# Reading side-chain swaps in a minibinder for MIF

The target is a bacterial protein designated macrophage migration inhibitory factor (MIF).

Target sequence: MSYLVFCTFDLKNATSQDYQNAYADLANIGLKKVVVNNSGAQVVIPTTAAMGAFNGSDASAVCTDIRSRVQATFAKRGFKSEIFVVTGGDWAWASGAT

Starting binder: MARFQRFIRFFLEFTKGNRDVVTQAIFSDEIKDEVIRFAEELKAEAESGTLVVDGNIFTLRFRRKEQ

Here is the predicted structure of the unmutated complex.
Amino acid sequence: MSYLVFCTFDLKNATSQDYQNAYADLANIGLKKVVVNNSGAQVVIPTTAAMGAFNGSDASAVCTDIRSRVQATFAKRGFKSEIFVVTGGDWAWASGAT
Amino acid sequence: MARFQRFIRFFLEFTKGNRDVVTQAIFSDEIKDEVIRFAEELKAEAESGTLVVDGNIFTLRFRRKEQ
Repeated sequence: MSYLVFCTFDLKNATSQDYQNAYADLANIGLKKVVVNNSGAQVVIPTTAAMGAFNGSDASAVCTDIRSRVQATFAKRGFKSEIFVVTGGDWAWASGAT
Repeated sequence: MARFQRFIRFFLEFTKGNRDVVTQAIFSDEIKDEVIRFAEELKAEAESGTLVVDGNIFTLRFRRKEQ
């Protein structure tokens, strides 16, 4: 089952480079700042947020997996951060972007 | 904190056909009460839900009301 995941975060005492690194790490996980909607238009995700679609057994499993991966990669970078992850199953809007 | 609430509500409007939603957050002690209060607002708006707080991680699983 495919699930849409939205992640927003705040980095404490972070530089512009720290945010660039955070977004690169999230992109490697599959969370992107720019998505394409059903009409082919690019939609820019709000600042300090990223989203993507992920396969999993249920929304809770996907949410826990993505949250733990984001937390781990930010910890490896040495970031002090606050992370919010939201996961839902109906994402016809995002499926139009793939 | 208001920024995070706006983003989460934006996501919910973006996927409003989906009744079952899971939210997890990792927060500092500074904003813990605000994060829990926000999670309880979401739960109160829902048909049903379960909130678990484990240290500085909260998990809210809820089913949104139809329409």

Every structure here is a computer model, and every effect on binding is predicted from those models rather than measured.

## Step 1: N18I

The starting binder is the first incumbent, the design to beat. Its loop residue Asn18 lies against target Gly88 and Gly89, hydrogen-bonding to the Gly89 backbone. If N18I is introduced, is binding predicted to drop?

Yes, sharply. The variant has no reliable modelled pose. Isoleucine's side chain cannot make that hydrogen bond, which may matter in this design.

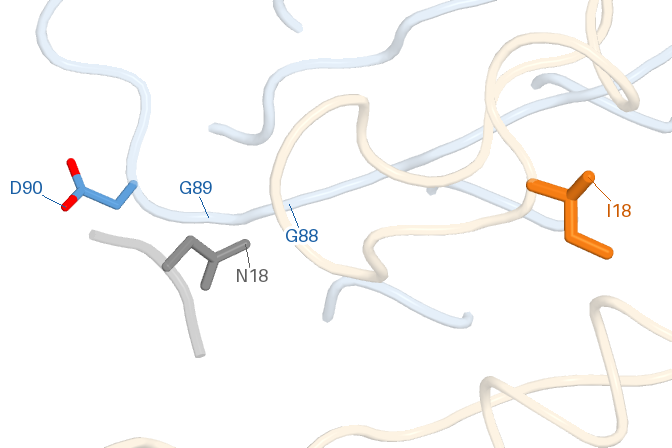
N18I overlaid on the incumbent's pose, with the old side chain gray, the new one orange, and target Gly88, Gly89 and Asp90 blue. The close-ups each come from a single predicted structure, whose polar contacts are dashed; the text counts only contacts that most of the models share.

## Step 2: F11Y+D20Y

Phe11, in the binder's first helix, contacts target Leu4, Phe6, Val86 and Thr87. Binder Asp20 only grazes target Thr87 to Gly89. Is F11Y+D20Y worth synthesizing for tighter binding?

No, it is predicted to bind worse. Its placement is uncertain. A hydroxyl may suit this greasy patch poorly, but either swap could be responsible.

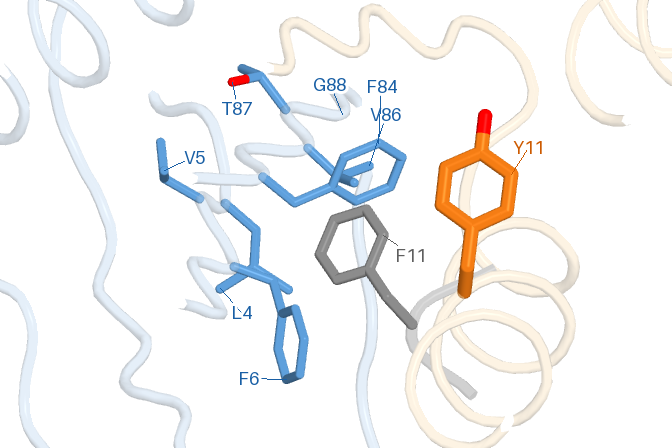
F11Y near target Leu4, Phe6, Val86 and Thr87.

## Step 3: I8E+I26Y

Binder helix residue Ile8 touches target Val86. Ile26, on the binder's first strand, meets target Arg67, Gln71 and Ile83, pairing backbones with the last. Is I8E+I26Y better, worse or the same for binding?

Far worse, by prediction, with no dependable pose. A charge beside a nonpolar valine is a plausible cause, though the swaps are not separated.

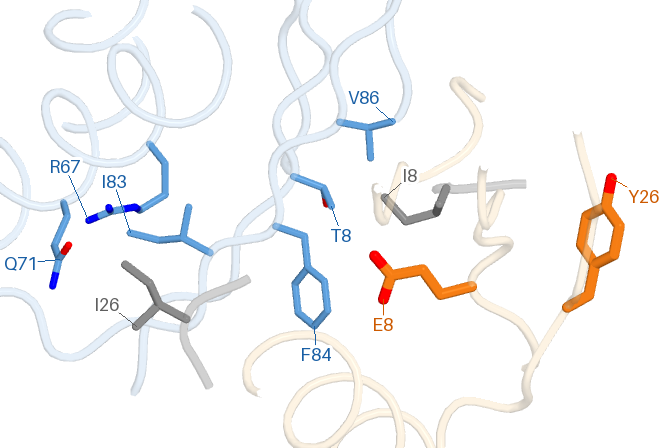
I8E+I26Y overlaid on the incumbent's pose, near target Arg67, Gln71, Ile83 and Val86.

## Step 4: F7E

Binder Phe7 reaches from the first helix to target Phe6, Thr8, Pro46 and Thr47. What does F7E do to the interaction?

It is predicted to loosen it greatly. No convincing complex emerges. Glutamate probably sacrifices the ring's packing while putting a charge where water is scarce.

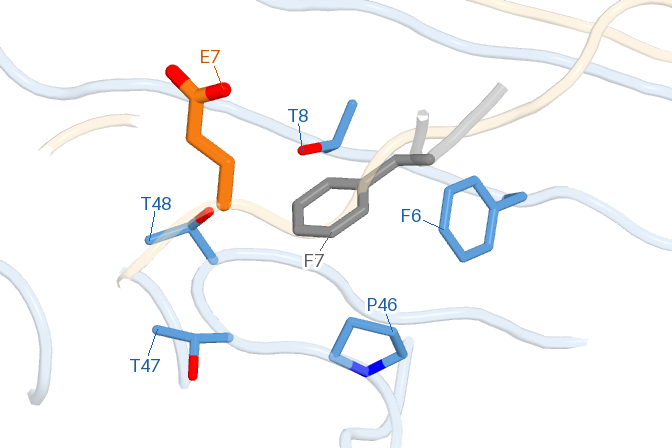
F7E overlaid on the incumbent's pose, near target Phe6, Thr8, Pro46 and Thr47.

## Step 5: F4Y+D20N

Binder helix residue Phe4 rests against target Thr8, Phe9, Glu82 and Phe84, while binder Asp20 is peripheral. Is binding stronger or weaker with F4Y+D20N?

Much weaker, the prediction says, and the pose is unresolved. The hydroxyl may fit badly, but a cost from D20N cannot be excluded.

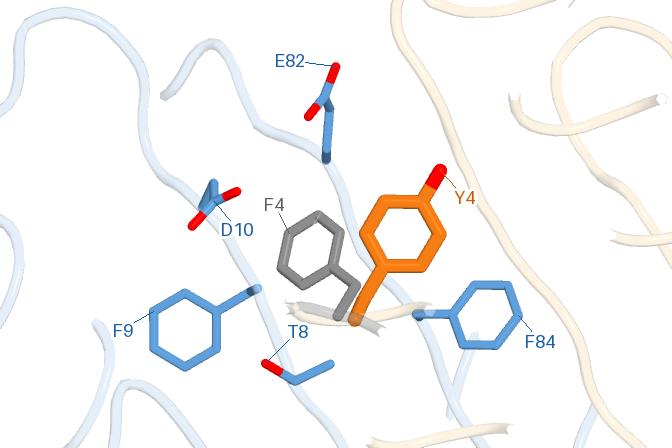
F4Y among target Thr8, Phe9, Glu82 and Phe84.

## Step 6: F10W

Phe10, in the binder's first helix, makes no consistent target contact. How does F10W compare with the incumbent in affinity?

It is predicted to outperform it, and becomes the incumbent. Trp10 reaches target Phe6, Ile45, Pro46 and Met51, suggesting that the larger ring spans a gap to this hydrophobic patch. Binder Phe11 also gains target Met51, and binder Arg61 hydrogen-bonds to target Ser60.

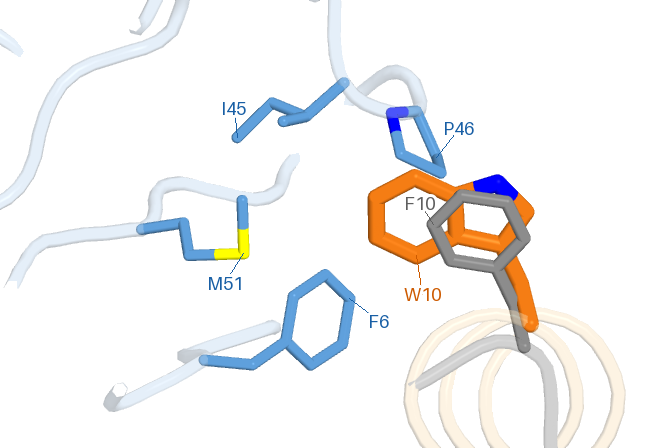
F10W with target Phe6, Ile45, Pro46 and Met51.

## Step 7: F14Y+V22Q

Binder helix residue Phe14 now contacts target Leu4, Val43 and Met51. Binder strand residue Val22 sits against target Ala59, Ser60 and Cys63 and pairs backbones with Thr87. With F14Y+V22Q, is binding predicted to drop?

Yes, steeply. The binder cannot be placed reliably. Both swaps add polarity at largely nonpolar sites, so either could contribute.

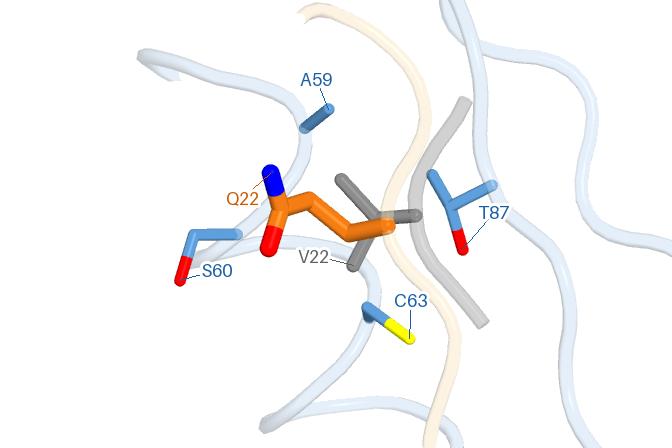
V22Q beside target Ala59, Ser60, Cys63 and Thr87.

## Step 8: F7N

Binder Phe7 still covers target Phe6, Thr8, Pro46 and Thr47. Is F7N worth making for tighter binding?

No, this variant is expected to bind far worse. It has no trustworthy pose. Losing the ring, with nothing else changed, may leave the helix poorly seated.

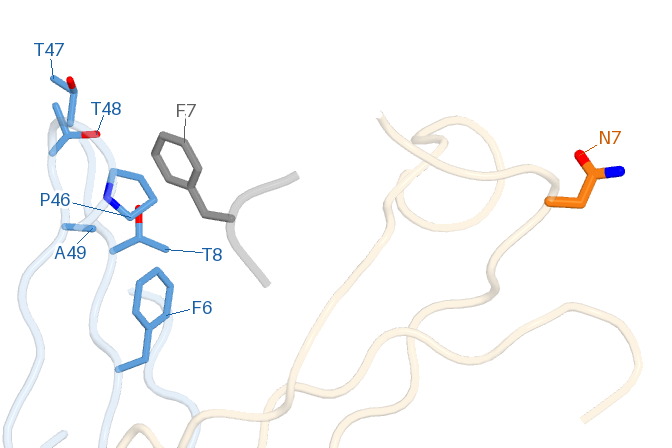
F7N overlaid on the incumbent's pose, near target Phe6, Thr8, Pro46 and Thr47.

## Step 9: F4W+F7N

Binder Phe4 touches target Thr8, Phe9, Asp10, Glu82 and Phe84. One helical turn away, binder Phe7 has the contacts just described. Is F4W+F7N better, worse or the same?

Far better in predicted binding, and both swaps are carried forward. Trp4 leans on target Phe84. Asn7 touches target Phe6 and Thr8, hydrogen-bonding to Thr8 and the Thr47 backbone. Binder Ile8 also gains target Thr8, though the salt bridge from binder Arg3 to target Asp10 is among the contacts lost.

Only F4W distinguishes this variant from step 8, so tryptophan may seat the helix where asparagine can satisfy its polar groups. A swap's value can depend on its neighbours.

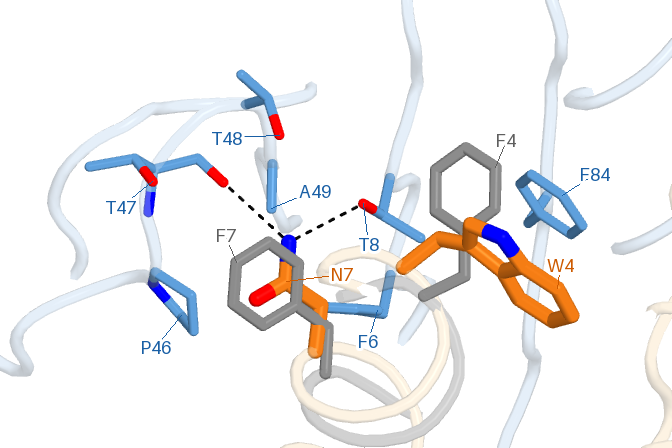
F4W+F7N with target Phe6, Thr8, Thr47 and Phe84.

## Step 10: F11L

Binder Phe11 spans target Leu4, Phe6, Met51 and Val86. What does F11L do to the interaction?

It loosens the modelled interaction. Leu11 keeps target Phe6 and Val86 but loses Leu4 and Met51, so this site seems to need reach as well as hydrophobicity.

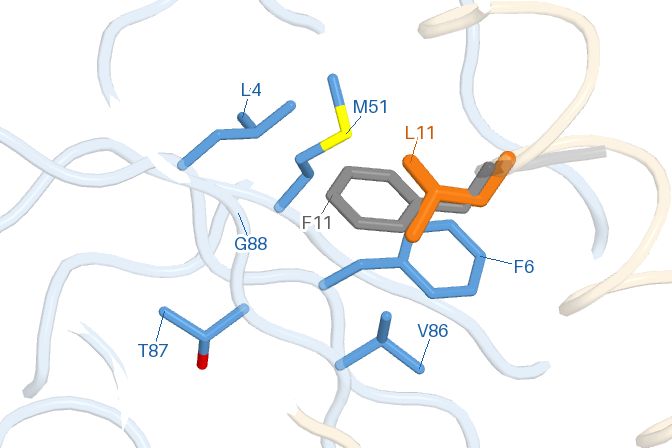
F11L among target Leu4, Phe6, Met51 and Val86.

## Step 11: R3L

Arg3, early in the binder's helix, now only brushes target Thr47 and Thr48. Does R3L make binding stronger or weaker?

Neither: it is predicted to be about equal, and the incumbent stays. Leu3 rests on target Thr47, a contact probably too peripheral to matter much.

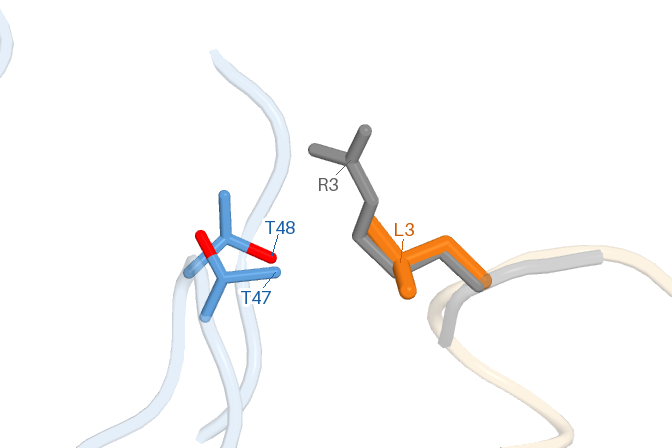
R3L beside target Thr47 and Thr48.

## Step 12: T23L+F58L

Thr23, on the binder's first strand, contacts target Val86. Phe58, on its third, has no lasting target contact. How does T23L+F58L compare in affinity?

It is predicted to beat the incumbent, and replaces it. Yet Leu23 only skims target Cys63, Val85 and Val86, and Leu58 stays off the interface. Binder Gln24 gains packing against target Arg67 and binder Ile26 regains it against target Ile83, while both lose other contacts. These shifts do not clearly explain the gain, and neither swap can be credited alone.

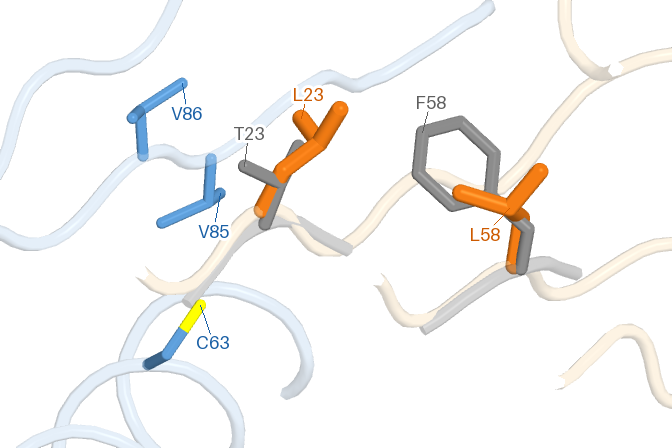
T23L+F58L with target Cys63, Val85 and Val86.

## Step 13: I26S+E40R

Binder Ile26 contacts target Gln71 and Ile83, while Glu40, in the binder's second helix, has no regular target partner. Is I26S+E40R predicted to reduce binding?

No, it is predicted to stay level, and neither swap is kept. Ser26 retains the backbone pairing with target Ile83 and hydrogen-bonds to Gln71, perhaps offsetting the lost packing.

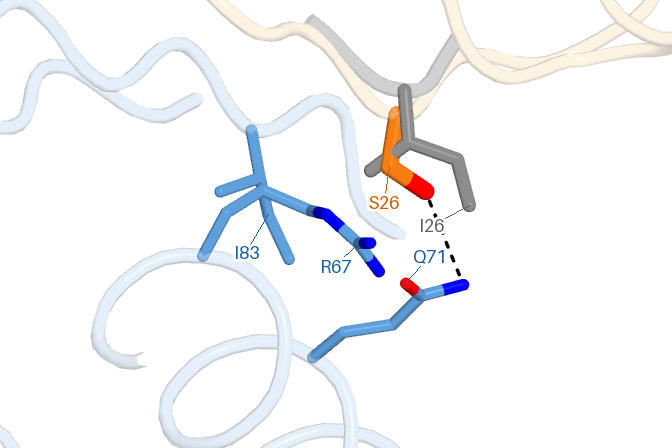
I26S near target Arg67, Gln71 and Ile83.

## Step 14: Q24S+I26S

Binder Gln24 hydrogen-bonds to target Thr64 and Arg67 and pairs backbones with Val85. Along the same strand, Ile26 meets target Gln71 and Ile83. Is Q24S+I26S worth synthesizing for tighter binding?

Probably not; computed binding looks unchanged, so the incumbent stands. Ser24 hydrogen-bonds to target Arg67 and Ser26 to target Gln71. Both backbone pairings survive, which may explain why small side chains suffice.

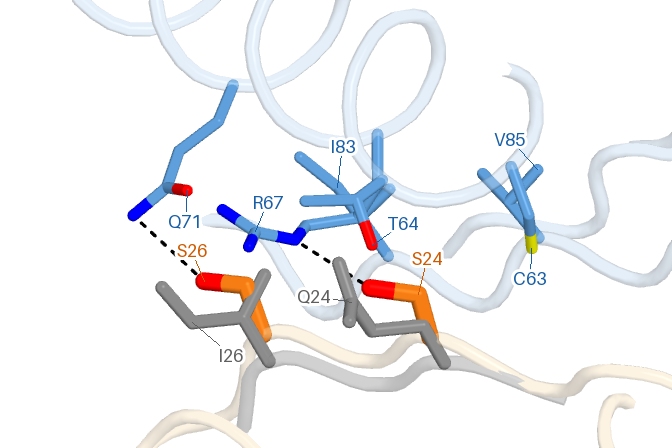
Q24S+I26S with target Thr64, Arg67, Gln71, Ile83 and Val85.

## Step 15: N18I+R61I

Binder Asn18 touches target Gly88 and bonds to the Gly89 backbone. Arg61, on the binder's third strand, scarcely reaches target Ser60. Is N18I+R61I better, worse or the same?

About the same by prediction, and it is not adopted. Ile18 lies against both target glycines without the hydrogen bond, and Ile61 remains marginal. In contrast to step 1, an improved interface elsewhere may make the bond dispensable, though R61I could also play a part.

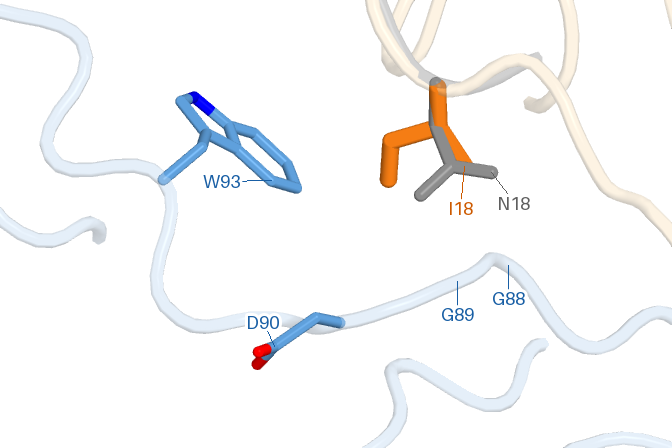
N18I near target Gly88, Gly89, Asp90 and Trp93.

## Step 16: E30D+R61K

Binder loop residue Glu30 forms a salt bridge with target Lys12, while binder Arg61 grazes target Ser60. What does E30D+R61K do to the interaction?

Nothing notable; the modelled interaction holds and the incumbent remains. Asp30 keeps the bridge, although it sits near the like-charged target Glu82, and Lys61 stays peripheral. Conserving both charges probably limits the effect.

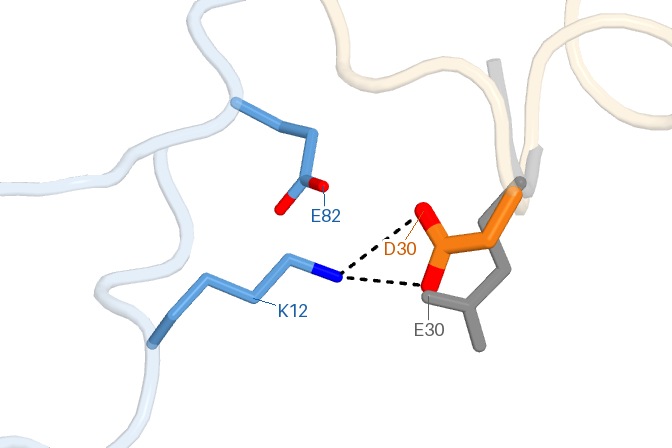
E30D with target Lys12 and Glu82.

## Step 17: W4H+I26Y

Binder Trp4 rests on target Phe84, and binder Ile26 on target Gln71 and Ile83. How does W4H+I26Y compare with the incumbent?

It falls short in predicted affinity. His4 touches target Thr8, Phe9, Asp10 and Phe84 and hydrogen-bonds to Thr8, while Tyr26 keeps isoleucine's partners. Binder Glu30 loses its bridge to target Lys12. That loss or the smaller ring at position 4 may be the cost, but I26Y also appears in the unfavourable step 3.

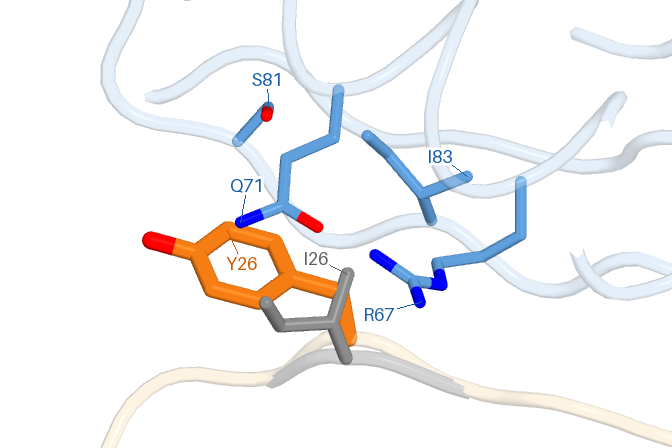
I26Y near target Arg67, Gln71, Ser81 and Ile83.

## What this target wants

The best design overall is the step 12 incumbent, carrying F4W+F7N+F10W+T23L+F58L. It is predicted to bind far better than the start, with a confidently modelled interface.

Final binder: MARWQRNIRWFLEFTKGNRDVVLQAIFSDEIKDEVIRFAEELKAEAESGTLVVDGNILTLRFRRKEQ

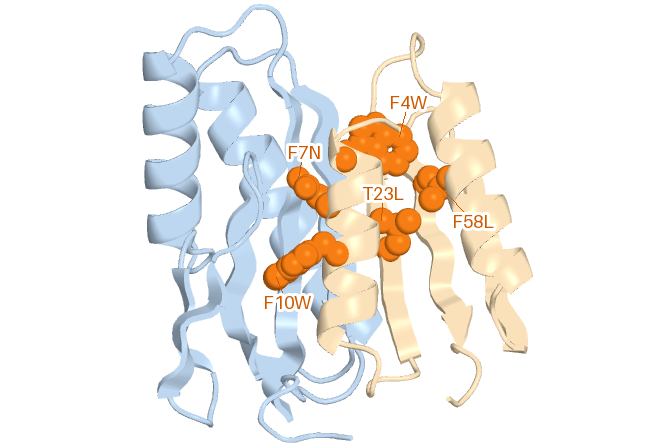
The final complex, with the target pale blue, the binder pale orange and side chains that differ from the start as orange spheres.

The predictions favor large hydrophobic side chains along the binder's first helix: Trp4 against target Phe84, Trp10 over target Phe6, Ile45, Pro46 and Met51, and Ile8, Phe11 and Phe14 covering the adjoining nonpolar surface. Hydrogen-bonding Asn7 is favored when Trp4 accompanies it.

They also favor a binder strand whose positions 22, 24 and 26 pair backbones with target Thr87, Val85 and Ile83. Compact, nonpolar valine suits binder position 22, while 24 and 26 accept serine. Leu23 and Leu58 help when introduced together, and binder positions 3, 30, 40 and 61 tolerate the swaps tried.

The predictions argue against glutamate at binder position 7, Asn7 alongside Phe4, and shrinking Phe11 to leucine. Replacing Asn18 is risky in some backgrounds. Tyrosine at 4, 11, 14 or 26, histidine at 4, glutamate at 8 and glutamine at 22 also warrant caution, although each is seen only alongside another swap.